Biochemist: This site is awkward because it mixes opposites. Greasy patches that want nonpolar partners sit beside a cluster of acids on one side and several lysines on the other. A binder has to bury the grease while matching both charges. The target is a gene transfer agent family protein from Alphaproteobacteria, possibly just one domain of it.
Target sequence: MISGVTKQIGGTSETFRMTTRAMMEIEDALGAGIVDAMKGLKAGFRVGTVVRLLSACADNGSGRDLAWAQWAIDEIGLAAAGELMGEVAEAAFPEASSKGRQAKNAKGADRVK
The binder is an 87-residue minibinder.
Starting binder: SIEEEIDKEADELFEEDFASLFETEELKRKAREIARLGFRLAMKRTGGNEELAIISFGLRLGAHLFTYKSNVKALEKYIERLKRELQ

Structure prediction before any mutation:
Amino acid sequence: MISGVTKQIGGTSETFRMTTRAMMEIEDALGAGIVDAMKGLKAGFRVGTVVRLLSACADNGSGRDLAWAQWAIDEIGLAAAGELMGEVAEAAFPEASSKGRQAKNAKGADRVK
Amino acid sequence: SIEEEIDKEADELFEEDFASLFETEELKRKAREIARLGFRLAMKRTGGNEELAIISFGLRLGAHLFTYKSNVKALEKYIERLKRELQ
């Protein structure tokens, strides 16, 4: 089970979860596989990408429309929205979380770059 | 050292992904410091999972850097916040 991240937005509680459905929506919206789509935010940061991530992951991973996501960013600020999506991404790829007790050794054992 | 390698990667990520947001050397210097602090924090949060750290770093810092790209004082305040979060 992928963990959700709960945030108060406009006085209501909203849970964000990067479910399989949300990942598929993000891939479709950004035209790339999920890992590349999320890395693509770094190559010339775009506010619209944050909007699409919030939209896809809102409502416990069922999604909300882009207008809602725009409103949500306006309520909490772009900086807080980016923090939220970072947290949501961390929760979605729990290899580090589920293996946190031994994560410090994973990269040093065997590397291919 | 491990910390030196982390900082080197942060510098590379900054130059590749964020440096173009900043119009002056003063802004760029502050933002580069933010990238180092932020990537150290991302590596700590992810337990050393580099790929996830890069993703989290991009989302969290990208939004802050974009928001503060023309404001030296906002960048300075963010530096202090990141320092507190690291220790």

Structural biologist: Keep in mind that the structures and the rankings we discuss are all computed; none of them is a laboratory measurement. The starting binder is our first parent sequence.

Biochemist: Trial 1 combines E51R+L52K+I55V on binder helix 3. What do the old residues do?

Structural biologist: Binder E51 pairs with target K39, L52 packs against target E90 and F93, and I55 packs on target M38. The triple replacement ranks worse, so the parent sequence stays. R51 keeps only a contact with target V35, K52 hydrogen-bonds to the backbone of target E90 and F93, and V55 touches target V35 and M38. A likely factor is charge: R51 cannot pair with a lysine. The three changes can't be separated, though.

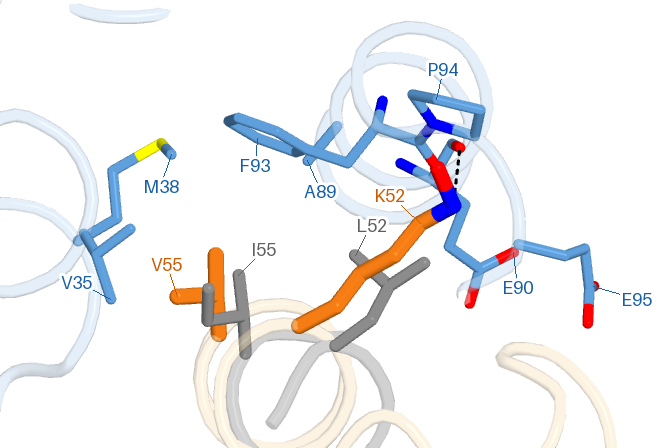
Close-up of L52K and I55V, with old side chains gray, new ones orange, and target residues V35, M38, A89, E90, F93, P94 and E95 blue. In every panel, a dashed line is a polar contact in that particular model; a bond that most other predictions lack is treated as absent in the text.

Biochemist: Trial 2 is L52I alone, at the residue that packs on target E90 and F93.

Structural biologist: It ranks about level, and the parent sequence is kept. I52 still packs on target F93 but not E90, and binder R60 loses its salt bridge with target E83. Swapping one greasy side chain for another of equal size probably changes little here.

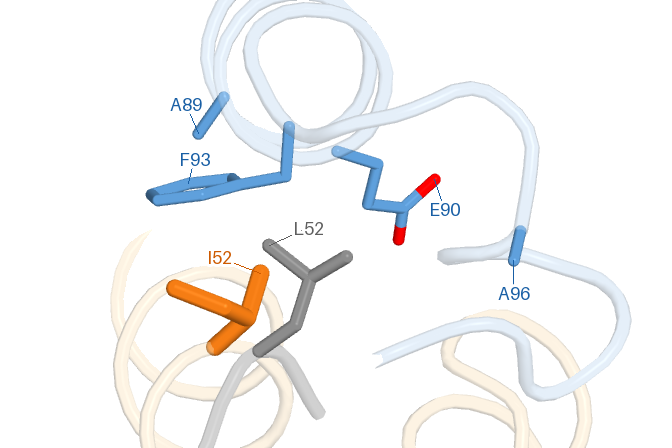
Close-up of L52I, with target residues A89, E90, F93 and A96.

Biochemist: Trial 3 is D17K+R45Q+R60M. It touches three helices.

Structural biologist: Binder D17 packs on target K42, R45 sits near target E90, and R60 packs on target E83, G86 and E87 while bridging E83 and E90. In silico the trio underperforms by a wide margin and is dropped. K17 moves to target L41, Q45 packs on target K99 and its backbone hydrogen-bonds to S97, and M60 keeps only a packing contact with E83. Losing a positive charge among acids is a plausible cause, but no single replacement is isolated.

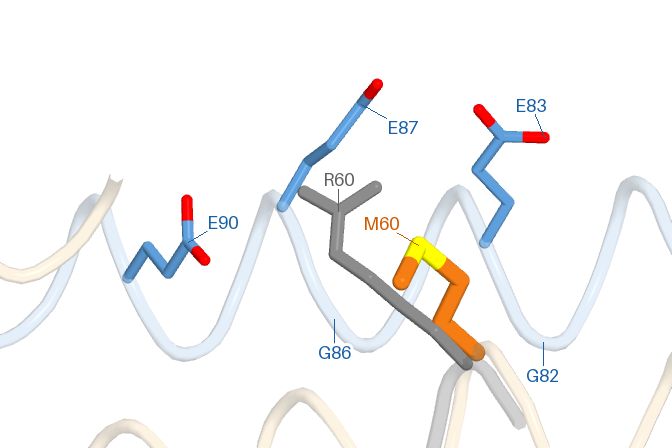
Close-up of R60M, with target residues G82, E83, G86, E87 and E90.

Biochemist: Trial 4 is L13R+L52Q+F66Y. Binder F66 lies against target F45, V47 and L78, and L13 is only near target K42.

Structural biologist: Predicted affinity decreases sharply, so the parent sequence is unchanged. Y66 keeps all of F66's contacts, Q52 packs on target F93 and hydrogen-bonds to its backbone, and R13 stays near K42. An arginine near a lysine is unfavorable, which may contribute, but the contacts don't show which change matters most.

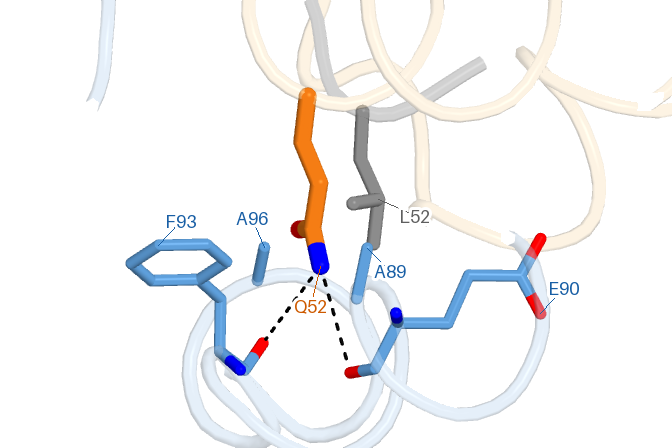
Close-up of L52Q, with target residues A89, E90, F93 and A96.

Biochemist: Trial 5 returns to the same leucine with L52H, against target E90 and F93.

Structural biologist: This one ranks better, and L52H enters the parent sequence. H52 packs on target F93 and hydrogen-bonds to target E95, while binder T46 and I55 now also reach F93. Histidine is both aromatic and polar, so it can plausibly serve the ring and the acid together.

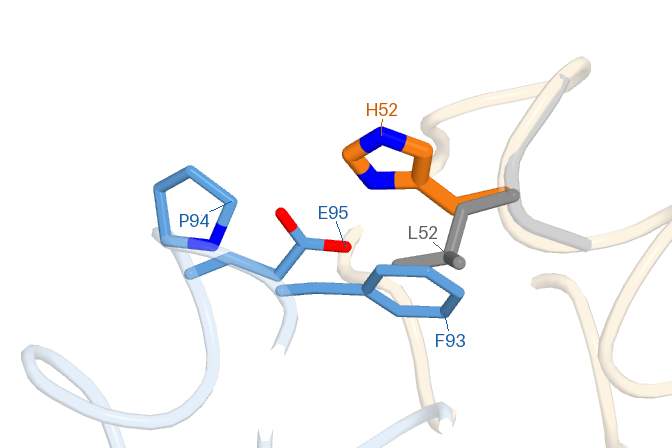
Close-up of L52H, the old binder laid onto the new pose, with target residues F93, P94 and E95.

Biochemist: Trial 6 is F39L, on binder helix 2. Does F39 touch the target at all?

Structural biologist: Not steadily, and neither does L39. Even so, the replacement ranks far worse and is rejected. Binder T46 and I55 lose target F93, and R60 loses its packing on target E87. Direct contacts can't explain this; the smaller side chain may support the binder's own fold less well.

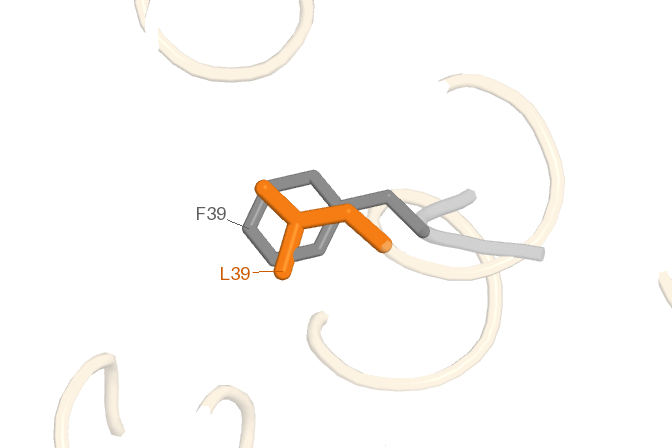
Close-up of F39L, where no target residue is close enough to be drawn.

Biochemist: Trial 7 is K44A+I55T+R60M. The backbone of binder K44 hydrogen-bonds to target K99, I55 packs on target V35, M38, K39 and F93, and R60 packs on E83, G86 and E87 and bridges E90.

Structural biologist: Together they rank far worse, leaving the parent sequence in place. A44 has no steady contact, T55 keeps only target M38 and F93, and M60 keeps only E83. H52 also loses its bond to target E95. The set gives up both greasy surface and a positive charge, a reasonable but unseparated explanation.

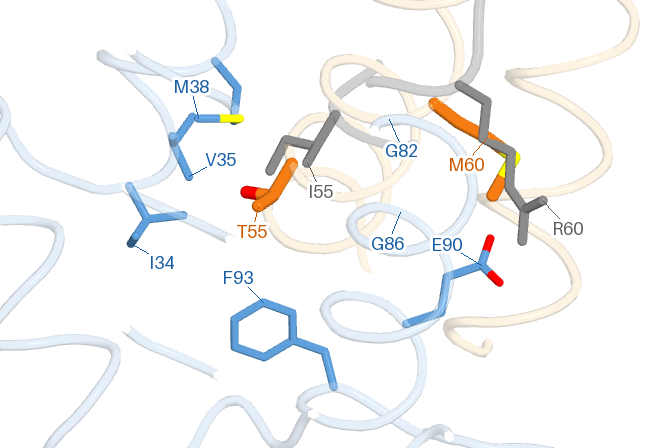
Close-up of I55T and R60M, with target residues I34, V35, M38, G82, G86, E90 and F93.

Biochemist: Trial 8 is F66Q by itself. F66 packs on target F45 and L78.

Structural biologist: Predicted affinity decreases by a large step, and F66 stays. Q66 still packs on target F45 but loses L78, and the binder's modelled position shifts. In this background, a polar side chain probably repays too little for the lost greasy contact.

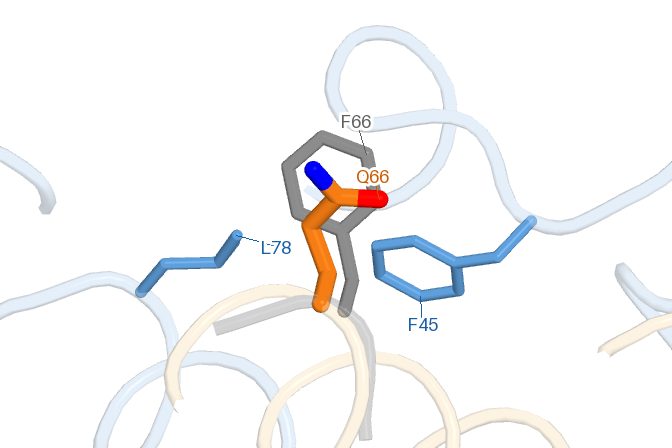
Close-up of F66Q, with target residues F45 and L78.

Biochemist: Trial 9 is I2L+I54V+I55A. I2 has no steady contact, I54 is just within reach of target K39, and I55 packs on V35, M38, K39 and F93.

Structural biologist: The trio ranks far worse and goes no further. A55 keeps only target M38, V54 packs on K39, and L2 remains without contact. The binder shifts, losing E51's bridge to target K39 and H52's bond to E95. Alanine's small size likely leaves greasy surface uncovered, though three changes are mixed here.

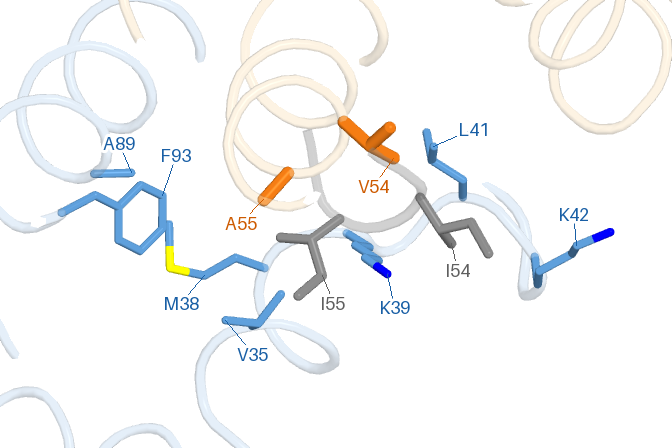
Close-up of I55A and I54V, with target residues V35, M38, K39, L41, K42, A89 and F93.

Biochemist: Trial 10 is G58L, where the glycine only brushes target L41.

Structural biologist: It underperforms in silico, and G58 is retained. L58 does pack on target L41 and K42, and binder N49 gains a hydrogen bond to target E95. But T46 loses F93 and E51 loses V35. The added bulk may cost contacts elsewhere.

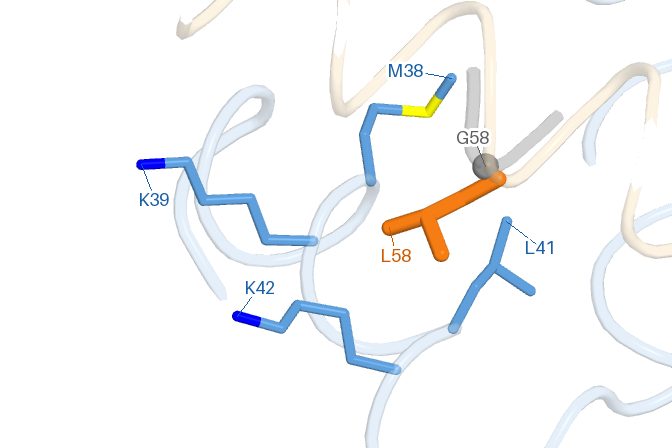
Close-up of G58L, with target residues M38, K39, L41 and K42.

Biochemist: Trial 11 is I2H+L59V+R60E. I2 is again without contact, L59 packs on target M85 and G86, and R60 packs on E83, G86 and E87 and bridges E90.

Structural biologist: The combination ranks worse, so nothing is carried forward. E60 sits close to target E83, like charge against like, and V59 packs on M38 and L53 instead. H2 touches nothing steadily. The binder shifts and E51 loses its bridge to K39. Charge repulsion at 60 is a likely contributor, not a proven one.

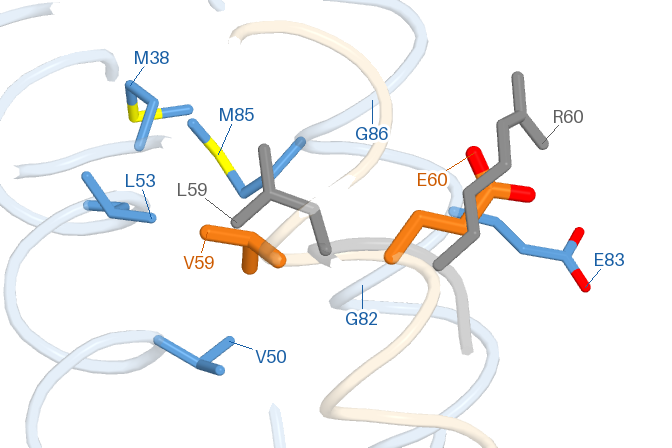
Close-up of L59V and R60E, with target residues M38, V50, L53, G82, E83, M85 and G86.

Biochemist: Trial 12 is E9I+H64F+Y78R. E9 has no steady contact, H64 packs on target A79 and E83 and hydrogen-bonds to E83, and Y78 is just near E83.

Structural biologist: The triple ranks better, and all three replacements join L52H in the parent sequence. R78 forms a salt bridge with target E83, F64 packs on A79, and I9 has no steady contact. Arginine's charge suits that acid and may offset the lost histidine bond, but the gain belongs to the set.

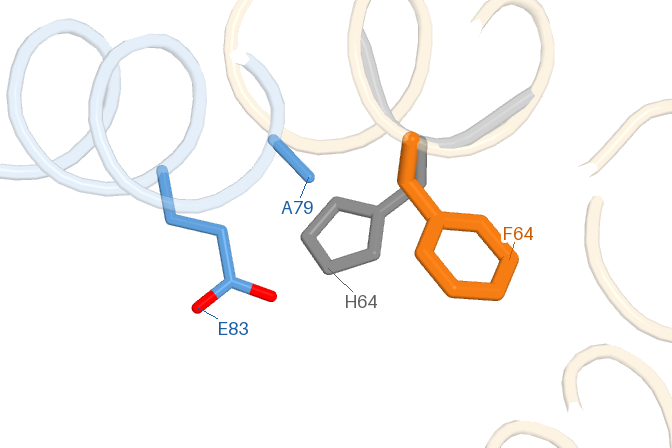
Close-up of H64F, with target residues A79 and E83.

Biochemist: Trial 13 tries G58L again, now in this new background. G58 still only brushes target L41.

Structural biologist: It ranks far worse, so the glycine stays. L58 packs on target M38, but the binder shifts, H52 loses E95, and T46 loses F93. As before, the larger side chain seems to displace useful contacts.

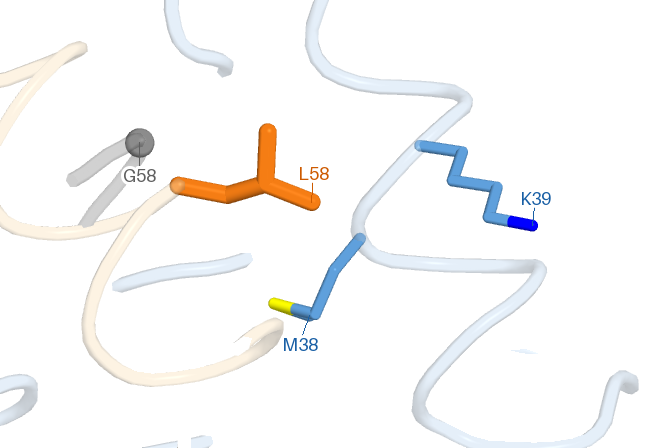
Close-up of G58L in the new background, with target residues M38 and K39.

Biochemist: Trial 14 is I55F+A63Y+F64Y, three larger side chains. I55 packs on target M38, K39 and F93, A63 on F45 and L78, and F64 on A79.

Structural biologist: Predicted affinity decreases greatly, and the parent sequence holds. There are new contacts: F55 reaches target I34 and A89, and Y63 reaches V50 and hydrogen-bonds to the backbone of R46. Y64 stays on A79. Yet the binder shifts and H52 loses E95. Crowding is the likely problem, with no single culprit identified.

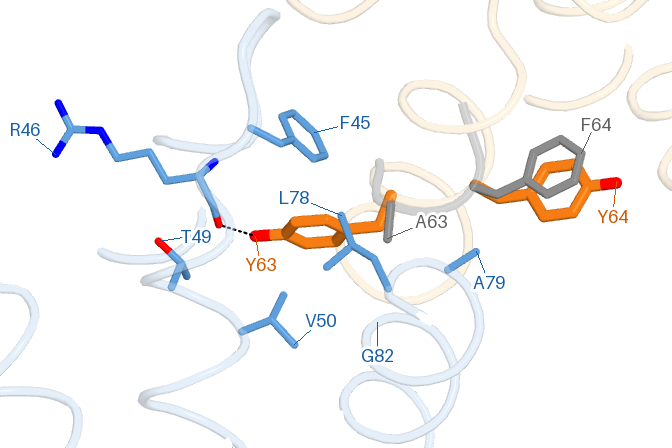
Close-up of A63Y and F64Y, with target residues F45, R46, T49, V50, L78, A79 and G82.

Biochemist: Trial 15 is T46H+I55F+R60N. T46 packs on target F93, I55 on M38, K39 and F93, and R60 on E83 and E87 with a bridge to E90.

Structural biologist: It ranks far worse and is set aside. H46 packs on target E90 and F93 and hydrogen-bonds to the backbone of F93, and F55 reaches M18, I34 and A89. N60 keeps only E83. The binder shifts again, and S56 loses its hydrogen bond to E90. Losing R60's charge may outweigh the new contacts, but the changes remain entangled.

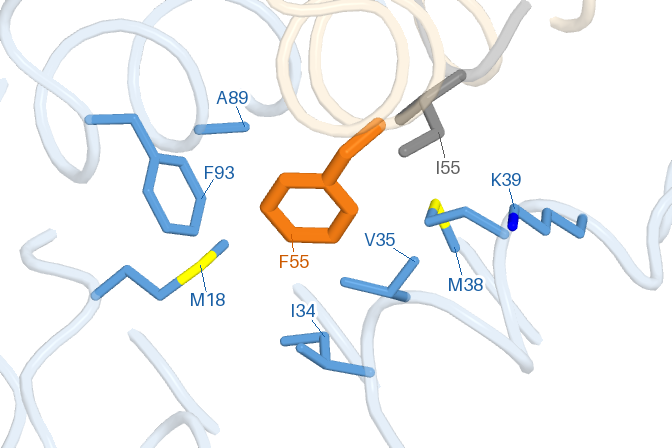
Close-up of I55F, with target residues M18, I34, V35, M38, K39, A89 and F93.

Biochemist: Trial 16 is H52S alone. H52 packs on target F93 and E95 and hydrogen-bonds to E95.

Structural biologist: The replacement ranks far worse, and H52 stays. S52 hydrogen-bonds to the backbone of target F93 but no longer reaches E95, and T46 loses F93. Serine is polar but small and not aromatic, so it probably can't replace both of histidine's roles.

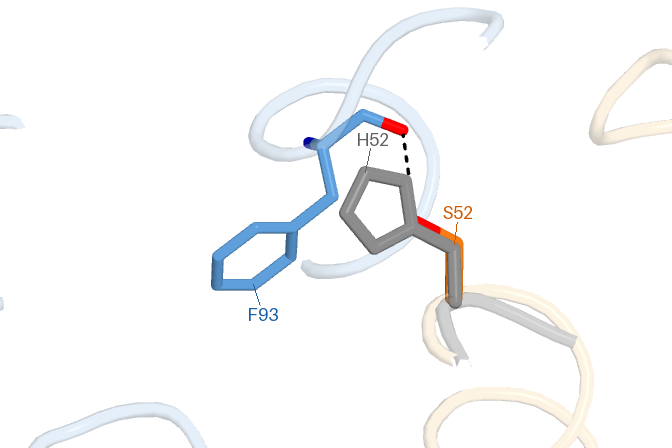
Close-up of H52S, the old binder laid onto the new pose, with target residue F93.

Biochemist: Trial 17 is S20K+G58L+F66Q. S20 has no steady contact, G58 brushes target L41, and F66 packs on F45 and L78.

Structural biologist: This combination outperforms the parent sequence in silico, so all three are adopted. Q66 packs on target F45 and hydrogen-bonds to the backbone of G44, L58 packs on K39 and K42, and binder F18 gains A43 and K42. K20 has no steady contact. G58L and F66Q each rank lower when tried alone in earlier backgrounds, so the benefit seems to depend on the combination; the contacts don't fully explain why.

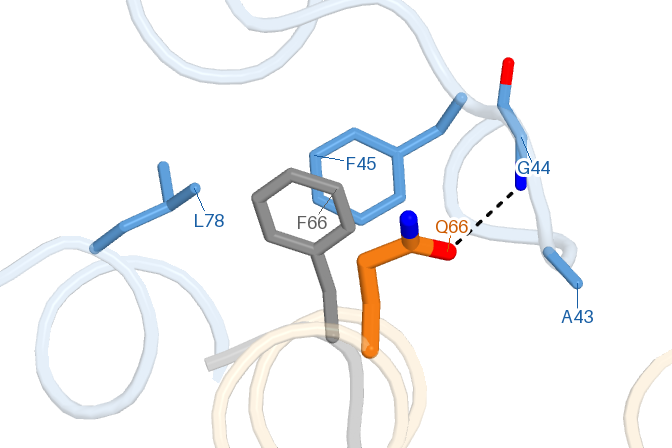
Close-up of F66Q, with target residues A43, G44, F45 and L78.

Biochemist: So which sequence is the overall best?

Structural biologist: The one from trial 17, which ranks far better than the start. It carries E9I, S20K, L52H, G58L, H64F, F66Q and Y78R.
Final binder: SIEEEIDKIADELFEEDFAKLFETEELKRKAREIARLGFRLAMKRTGGNEEHAIISFLLRLGAFLQTYKSNVKALEKRIERLKRELQ

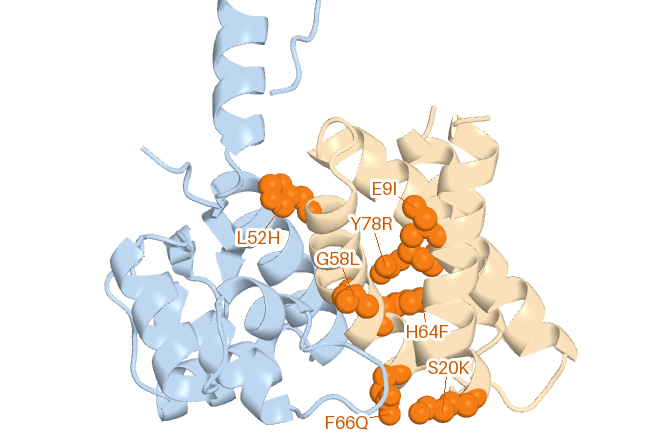
The whole final complex, target pale blue and binder pale orange, with side chains that differ from the start as orange spheres.

Biochemist: What does this target want from a binder?

Structural biologist: The predictions favor a helix 3 that carries most of the interface. At 52, they favor histidine, aromatic and polar, between target F93 and E95; serine alone is much worse. At 60, keep arginine facing target E83, E87 and E90: methionine, glutamate and asparagine all appear only in losing combinations. R78 and R81 add positive charge toward E83, while E51 answers K39.

Biochemist: And the greasy positions?

Structural biologist: Keep isoleucine at 55, over target M38 and F93; valine, threonine, alanine and phenylalanine all occur in losing sets, so the size preference is suggestive. Keep L59 and the small A63 too, with the same caution. Leave F39 alone, even though it doesn't touch the target. Treat L58 and Q66 as context-dependent, favored together with K20 but not singly. Above all, avoid placing like charges together, stripping positive charge from the acidic patch, or assuming that a new contact makes up for those lost elsewhere.